# Mutating a minibinder against a Pseudomonas monooxygenase family protein

The surface covered by the binder ran along a helical stretch of the target, around the following loop and onto the neighboring strands. The target was an antibiotic biosynthesis monooxygenase family protein from Pseudomonas, and the binder was a helical miniprotein of 66 residues. All structures and binding effects described here came from evaluating computer models, and none was measured.

Target sequence: MFARVMTIQIQSGKLEEATAVYRDYVLPVARQQKGFVSALLLTDARTGKAVSTTVWETEANQNADAANGYIQRELARIGTLIVTPPTQEAFEVSVHTYS

Starting binder sequence: MSKELKKLVDEAFEEFQKKYGKEIKNASKSKKVVYFAWFLARFLKEKGLDPKIAEPARKDLEKYFD

Folding the sequences together gives this model.
């Protein structure tokens, strides 16, 4: 399994709006992509920092999602709430579990 | 993508390169596309446009870095 981790800074006072856009518009589309496993949006209300982790079955599934430009589609919905260029990193998932 | 949309994305790319070209010079293609997609959304909003109009161009953004 492979993960994409995006680190973003949300505009002051917009954290609830950004969370709702992610939950209601971004996540439903991501869940429909081939090889989608799970997603987690972490937020810190004190700083407006957010971290999005999206897990894919294979590296090929993750690369196909990027090649289809769904990151552009996501940023078209939430990017205006992000005040600095987002960063992203890719990882192989060594441990993945649910309680 | 339409000729009108292409003109907007090309203009956004020119401005993007002025502001971030040095910063991303050695970045991976994936990082460059993420930065540009974020910039494009804000660029369109600043022009009073809905950033979702760029969805037809979503597969073409990486070609700007070929």

The binder's second helix laid Val34, Tyr35 and Trp38 against the largely nonpolar target patch around Pro85 and Pro86. Its third and fourth helices faced a more polar stretch, including target Asn68, Gln72, Arg73 and Arg77. Each round introduced binder mutations into the parent sequence, meaning the best design up to that point, and compared the variant with it.

## Round 1: p.Ala54Thr and p.Leu61Thr

Introducing threonine into the third and fourth helices was disfavored by the calculation. Binder Leu61 had rested against target Gln72, which Ala54 only grazed. Neither threonine kept a steady contact, and the binder shifted position. Threonine's short, branched side chain may have suited these helices poorly and lacked leucine's reach.

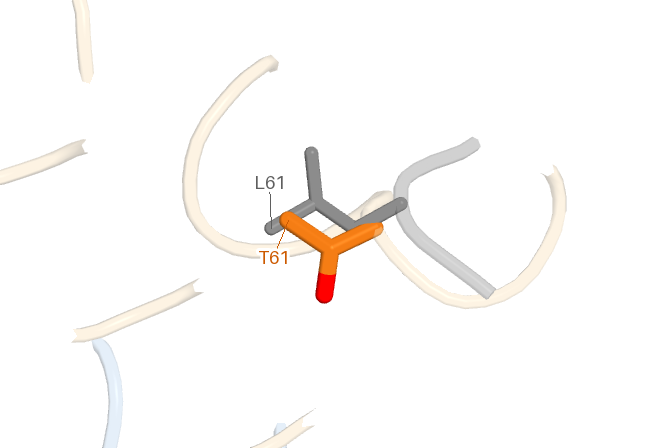
The p.Leu61Thr site, with the old binder overlaid on the new pose and no target residue near enough to draw; close-ups show old side chains in gray, new ones in orange and target residues in blue. Each close-up shows one of several predicted models, with close polar atoms joined by dashes; the text goes by what most predictions agree on, which may be fewer bonds.

## Round 2: p.Arg42Lys and p.Leu61Tyr

Predicted binding was weaker with this pair. Binder Arg42, in the second helix, had hydrogen-bonded to the backbone of target Thr80 and Ile82. Lysine kept the charge but only brushed them, perhaps because it lacks arginine's broad array of donors. Tyr61 scarcely reached target Gln72, and the salt bridge from binder Glu55 to target Arg73 also disappeared.

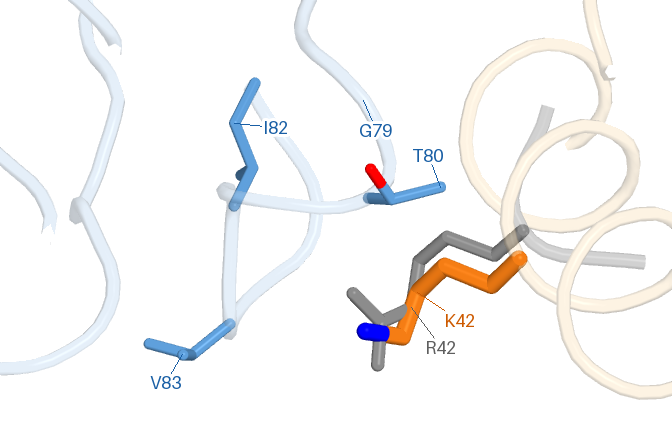
The p.Arg42Lys mutation beside target Gly79, Thr80, Ile82 and Val83.

## Round 3: p.Arg42Ile and p.Arg58His

Replacing these arginines was predicted to be damaging. Binder Arg58, in the fourth helix, had lain against target Asn68, Gly69 and Gln72 and hydrogen-bonded to the Asn68 backbone. The variant could not be placed reliably, so its contacts were unknown, although an isoleucine side chain could not have supplied the hydrogen bonds of Arg42.

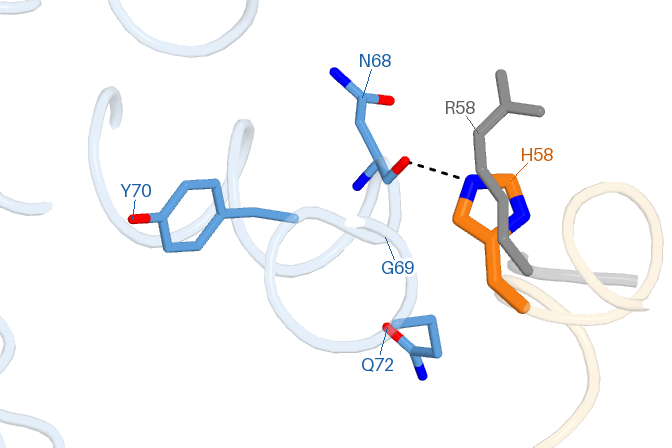
The p.Arg58His mutation with target Asn68, Gly69, Tyr70 and Gln72.

## Round 4: p.Lys45His, p.Ala54Gly and p.Lys59Asp

The calculation disfavored this combination. In the parent sequence, Lys45 had touched target Thr80 and Lys59 had touched target Asn68. No dependable arrangement emerged for the variant. Shortening the lysines may have cost those contacts, while glycine may have loosened the third helix.

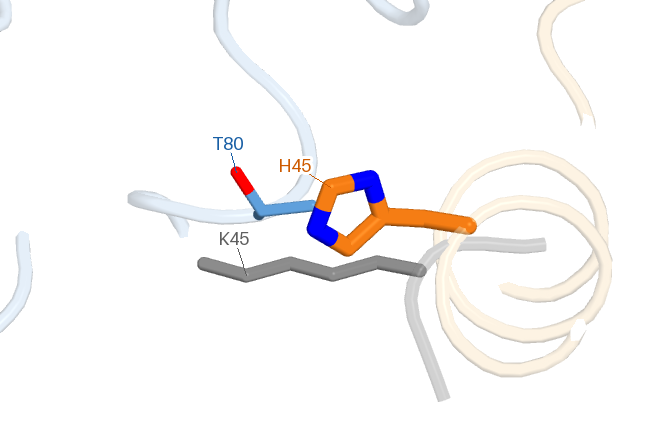
The p.Lys45His mutation next to target Thr80.

## Round 5: p.Lys45Leu, p.Arg58Ala and p.Glu62Phe

These more hydrophobic residues gave weaker predicted binding. Binder Leu45 still met target Thr80, and Ala58 retained Gly69 and Gln72 but lost Asn68. Phe62, like the glutamate before it, found no lasting partner. The Glu55 salt bridge to target Arg73 was also lost, so polar interactions seemed to have been surrendered for little new packing.

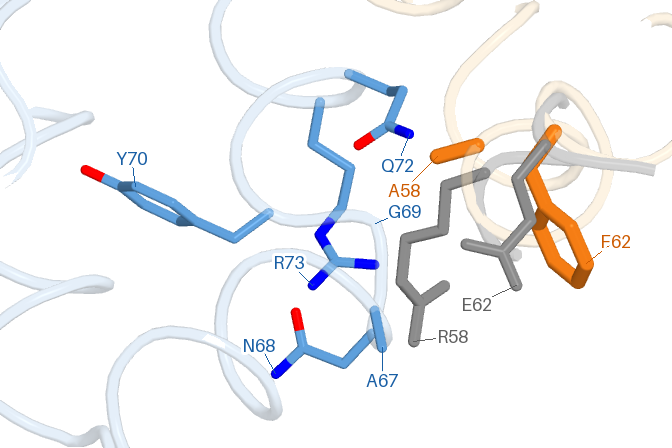
The p.Arg58Ala and p.Glu62Phe mutations along target Ala67 to Tyr70, Gln72 and Arg73.

## Round 6: p.Tyr35Arg and p.Arg58Glu

This pair was disfavored by the calculation. Binder Glu58 gained a salt bridge to target Arg73, but positions 58 and 59 both lost hold of target Asn68. Arg35 still touched target Pro85, though a flexible, charged chain probably covered proline less well than an aromatic ring had.

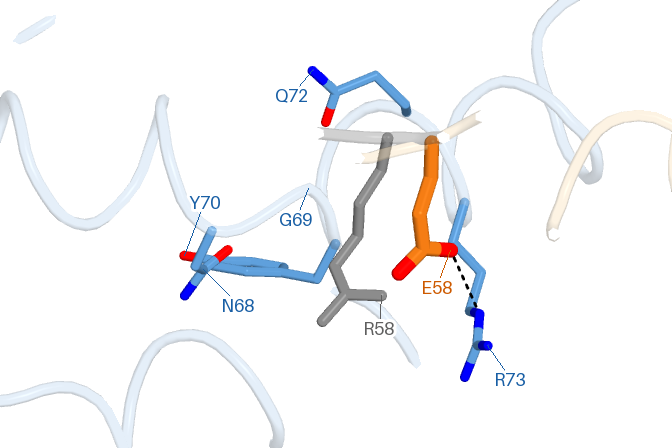
The p.Arg58Glu mutation among target Asn68, Gly69, Tyr70, Gln72 and Arg73.

## Round 7: p.Ala37Ser, p.Arg42Met and p.Lys45Glu

Predicted binding was much weaker after these second-helix mutations. Binder Ala37 had nestled against target Gln72 and Leu75. The variant's placement was too uncertain to read, but serine added polarity beside a leucine, methionine lacked the donors of Arg42, and glutamate reversed the charge near target Thr80.

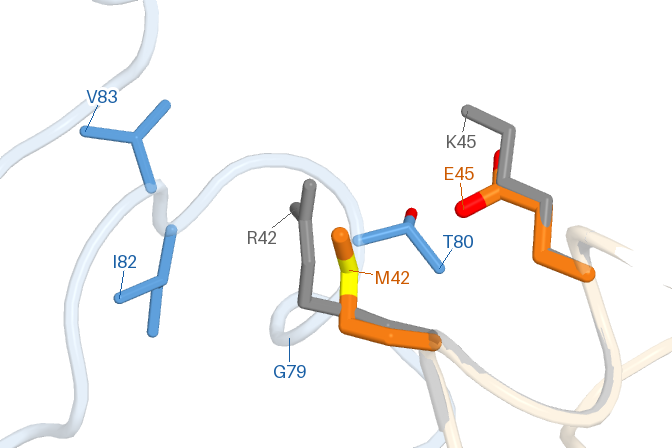
The p.Arg42Met and p.Lys45Glu mutations, overlaid on the earlier design's pose, near target Gly79, Thr80, Ile82 and Val83.

## Round 8: p.Val34Thr, p.Ala37Glu and p.Arg58Ile

Together these were predicted to be highly damaging. Binder Val34 had fitted against target Ile71, Pro86 and Gln88. The model settled on no trustworthy binding position. A hydroxyl at 34 and a charge at 37 would plausibly have been costly to bury, and isoleucine could not reproduce the hydrogen bond of Arg58.

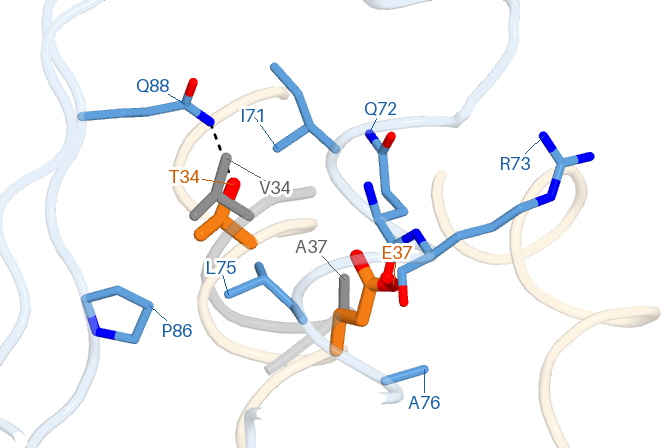
The p.Val34Thr and p.Ala37Glu mutations facing target Ile71, Gln72, Leu75, Pro86 and nearby residues.

## Round 9: p.Lys45Arg, p.Lys52Gln and p.Glu55Gln

These conservative-looking mutations weakened predicted binding. Binder Arg45 and Gln52 preserved the contacts with target Thr80 and Arg77, respectively. Neutral Gln55, however, lost the salt bridge to target Arg73, and binder Arg58 lost its backbone hydrogen bond to Asn68. Removing the third helix's acid was a plausible cause, though it was not tested alone.

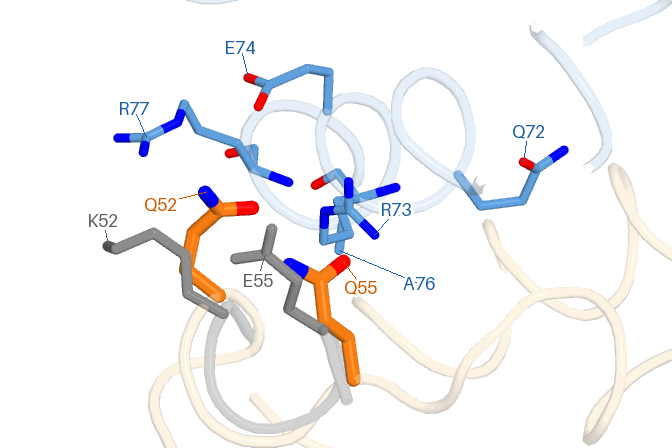
The p.Glu55Gln and p.Lys52Gln mutations opposite target Gln72, Arg73, Glu74, Ala76 and Arg77.

## Round 10: p.Tyr20Leu, p.Tyr35Phe and p.Glu55Asn

The calculation strongly disfavored this set. Binder Tyr20, from the first helix, had joined Tyr35 against target Pro85. With no reliable complex to inspect, the cause remained open. The mutations removed a ring at 20, a hydroxyl at 35 and the charge that had paired with target Arg73.

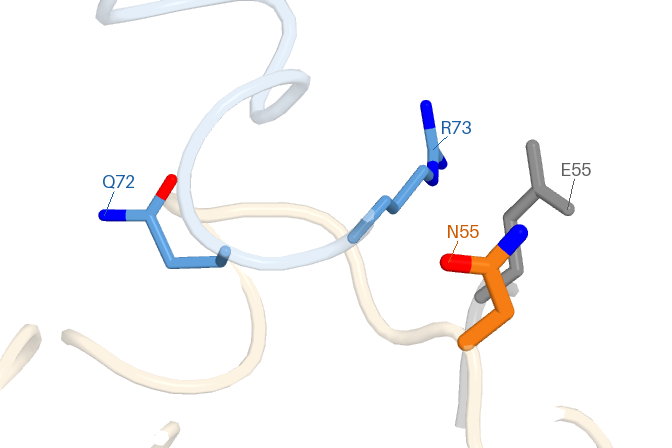
The p.Glu55Asn mutation near target Gln72 and Arg73.

## Round 11: p.Pro51Leu, p.Lys52His and p.Ala54Tyr

Remodeling the third helix in this way was predicted to be damaging. Binder Pro51 had sat against target Ala76, and Lys52 against Arg77. The variant's docking was uncertain. Losing proline's rigidity or crowding position 54 with tyrosine could have contributed.

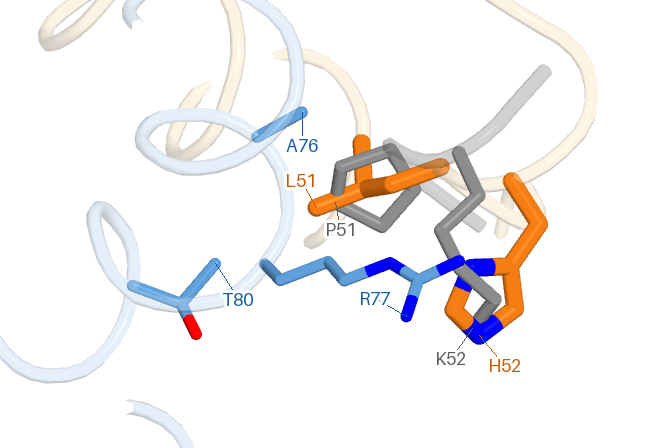
The p.Lys52His and p.Pro51Leu mutations with target Ala76, Arg77 and Thr80.

## Round 12: p.Ala37Arg, p.Lys52Arg and p.Lys59Glu

Predicted binding became far weaker, and no convincing arrangement was found. Arginine may have been too large and charged for the space binder Ala37 had occupied beside target Leu75. The accompanying changes, facing target Arg77 and Asn68, could also have played a part.

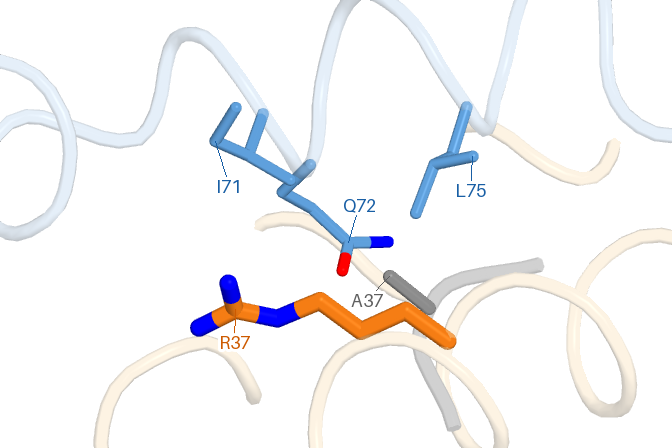
The p.Ala37Arg mutation beside target Ile71, Gln72 and Leu75.

## Round 13: p.Ala41Gly, p.Lys52Leu and p.Arg58Met

This variant, too, was disfavored by the calculation. Binder Ala41 had only skimmed target Leu75, Ala76 and Thr80, but glycine there may have destabilized the second helix. Leu52 and Met58 brought nonpolar chains to positions facing target Arg77 and Asn68. Their contacts could not be established with confidence.

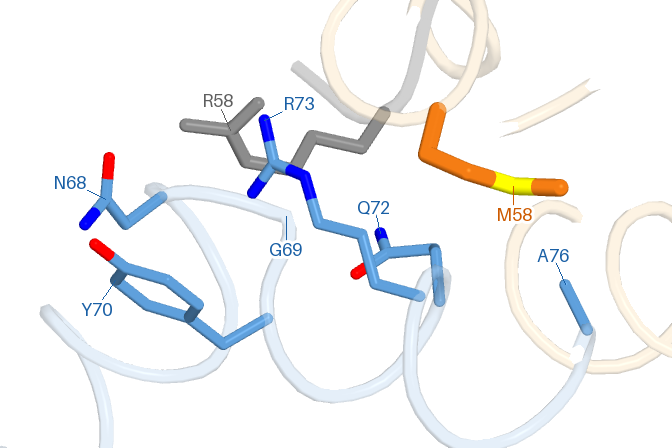
The p.Arg58Met mutation near target Asn68, Gly69, Gln72, Arg73 and their neighbors.

## Round 14: p.Tyr35Trp, p.Glu55Asp and p.Arg58Ala

Predicted binding was much stronger, and this variant became the parent sequence. Binder Trp35 kept the packing on target Pro85 and added a hydrogen bond to the Pro86 backbone, a role suited to its indole NH. Asp55 still lay against target Arg73 but now formed its salt bridge with Arg77. Ala58 gave up Asn68 and settled against Gly69 and Arg73.

Removing Arg58 may have eased repulsion from the target's arginines. Yet the same mutation had belonged to the disfavored set in round 5, so the gain could be assigned only to the combination.

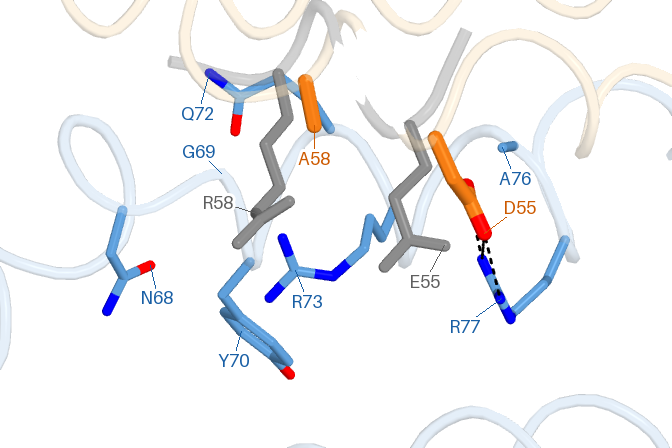
The p.Arg58Ala and p.Glu55Asp mutations along target Asn68, Gly69, Arg73, Arg77 and nearby residues.

## Round 15: p.Lys31Asp and p.Ala54Leu

This pair was predicted to be advantageous, and both mutations joined the parent sequence. In the binder's second helix, Lys31 had hardly reached target Gln88, whereas Asp31 hydrogen-bonded to it, as a carboxylate readily does with an amide. Binder Val34 also gained packing on target Leu75. Leu54, like the alanine it replaced, made no persistent target contact, so any contribution from it was unexplained.

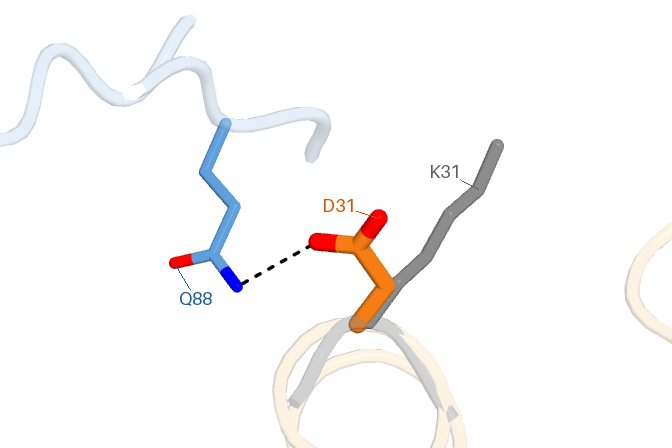
The p.Lys31Asp mutation next to target Gln88.

## Round 16: p.Asp31Asn, p.Ala37Phe and p.Lys45Ser

These mutations were strongly disfavored by the calculation. Binder Asn31 bonded to the backbone of target Gln88, and the shorter Ser45 nearly lost Thr80. Phe37 added contact with target Ile71, but binder Val33, Val34 and Ala58 parted from Gln72, Leu75 and Gly69, respectively. The bulky ring may have displaced its neighbors.

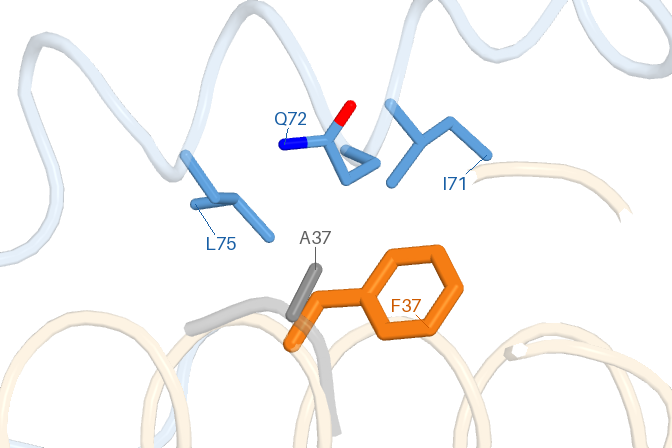
The p.Ala37Phe mutation against target Ile71, Gln72 and Leu75.

## Round 17: p.Ala58Pro and p.Lys59Ala

Changing these adjacent fourth-helix residues was predicted to be severely damaging. Binder Ala58 had packed against target Gly69 and Arg73, with its backbone hydrogen-bonded to Gln72. Pro58 only grazed them. Ala59 took up a backbone bond to Gln72 but lost the lysine's contact with Asn68. Proline may have distorted the helix and disturbed the wider fit, since binder Val33 and Val34 also lost packing.

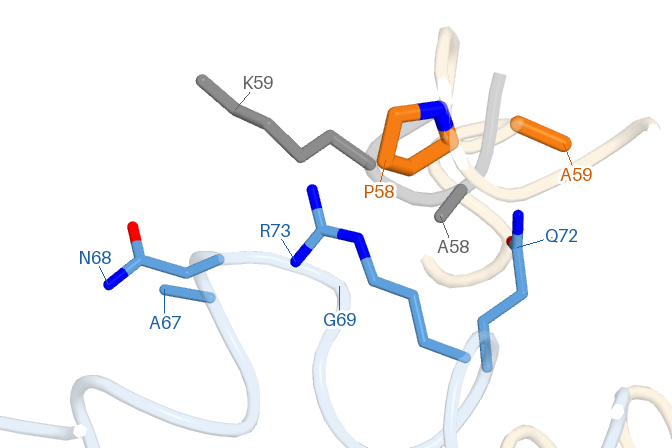
The p.Ala58Pro and p.Lys59Ala mutations near target Ala67, Asn68, Gly69, Gln72 and Arg73.

## Round 18: p.Ala37Lys and p.Asp55Asn

This pair left predicted binding far weaker, with no credible placement on the target. Lysine put a long, charged chain where binder Ala37 had met target Gln72 and Leu75, and asparagine removed the charge that had paired Asp55 with target Arg77. Either change could have been responsible.

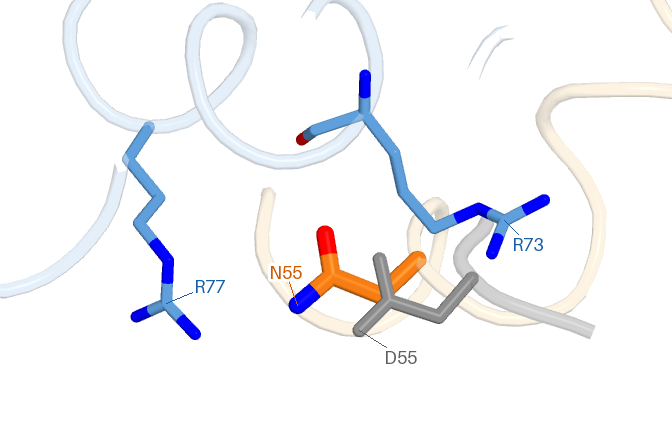
The p.Asp55Asn mutation beside target Arg73 and Arg77.

## The resulting design

The best design was that of round 15, carrying p.Lys31Asp, p.Tyr35Trp, p.Ala54Leu, p.Glu55Asp and p.Arg58Ala. Its interface was modeled with confidence, and its predicted binding was much stronger than that of the starting binder.

Final binder sequence: MSKELKKLVDEAFEEFQKKYGKEIKNASKSDKVVWFAWFLARFLKEKGLDPKILDPAAKDLEKYFD

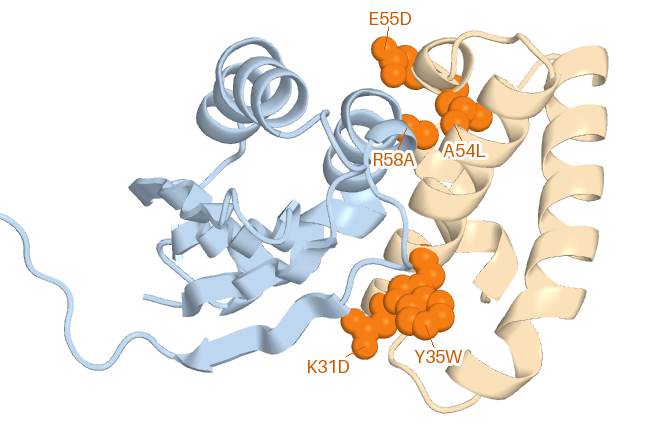
The whole final complex, with the target in pale blue, the binder in pale orange and side chains that differ from the start as orange spheres.

## What the predictions favored on this surface

Because mutations always came in groups, preferences at single positions remained inferences. The predictions favored aromatic cover for the target's Pro85 region, provided by binder Tyr20, Trp35 and Trp38, with the tryptophans also bonding to target backbone. Trp38 was never varied. Beside them, nonpolar Val34 met target Met6, Leu75 and Pro86, while position 37 appeared to need a small, nonpolar residue: every variant replacing its alanine was strongly disfavored.

Around this core, the predictions favored arginine at binder position 42 for the backbone of target Thr80 and Ile82, an acid at 55 for the target's arginines, and aspartate at 31 for target Gln88. In the fourth helix, alanine suited position 58 in the company of Trp35 and Asp55, with Lys59 and Leu61 retained against target Asn68 and Gln72. The changes to avoid, by these calculations, were bulk or polarity at 37, loss of Arg42, neutralization of 55, and the glycine or proline substitutions tried within the contacting helices.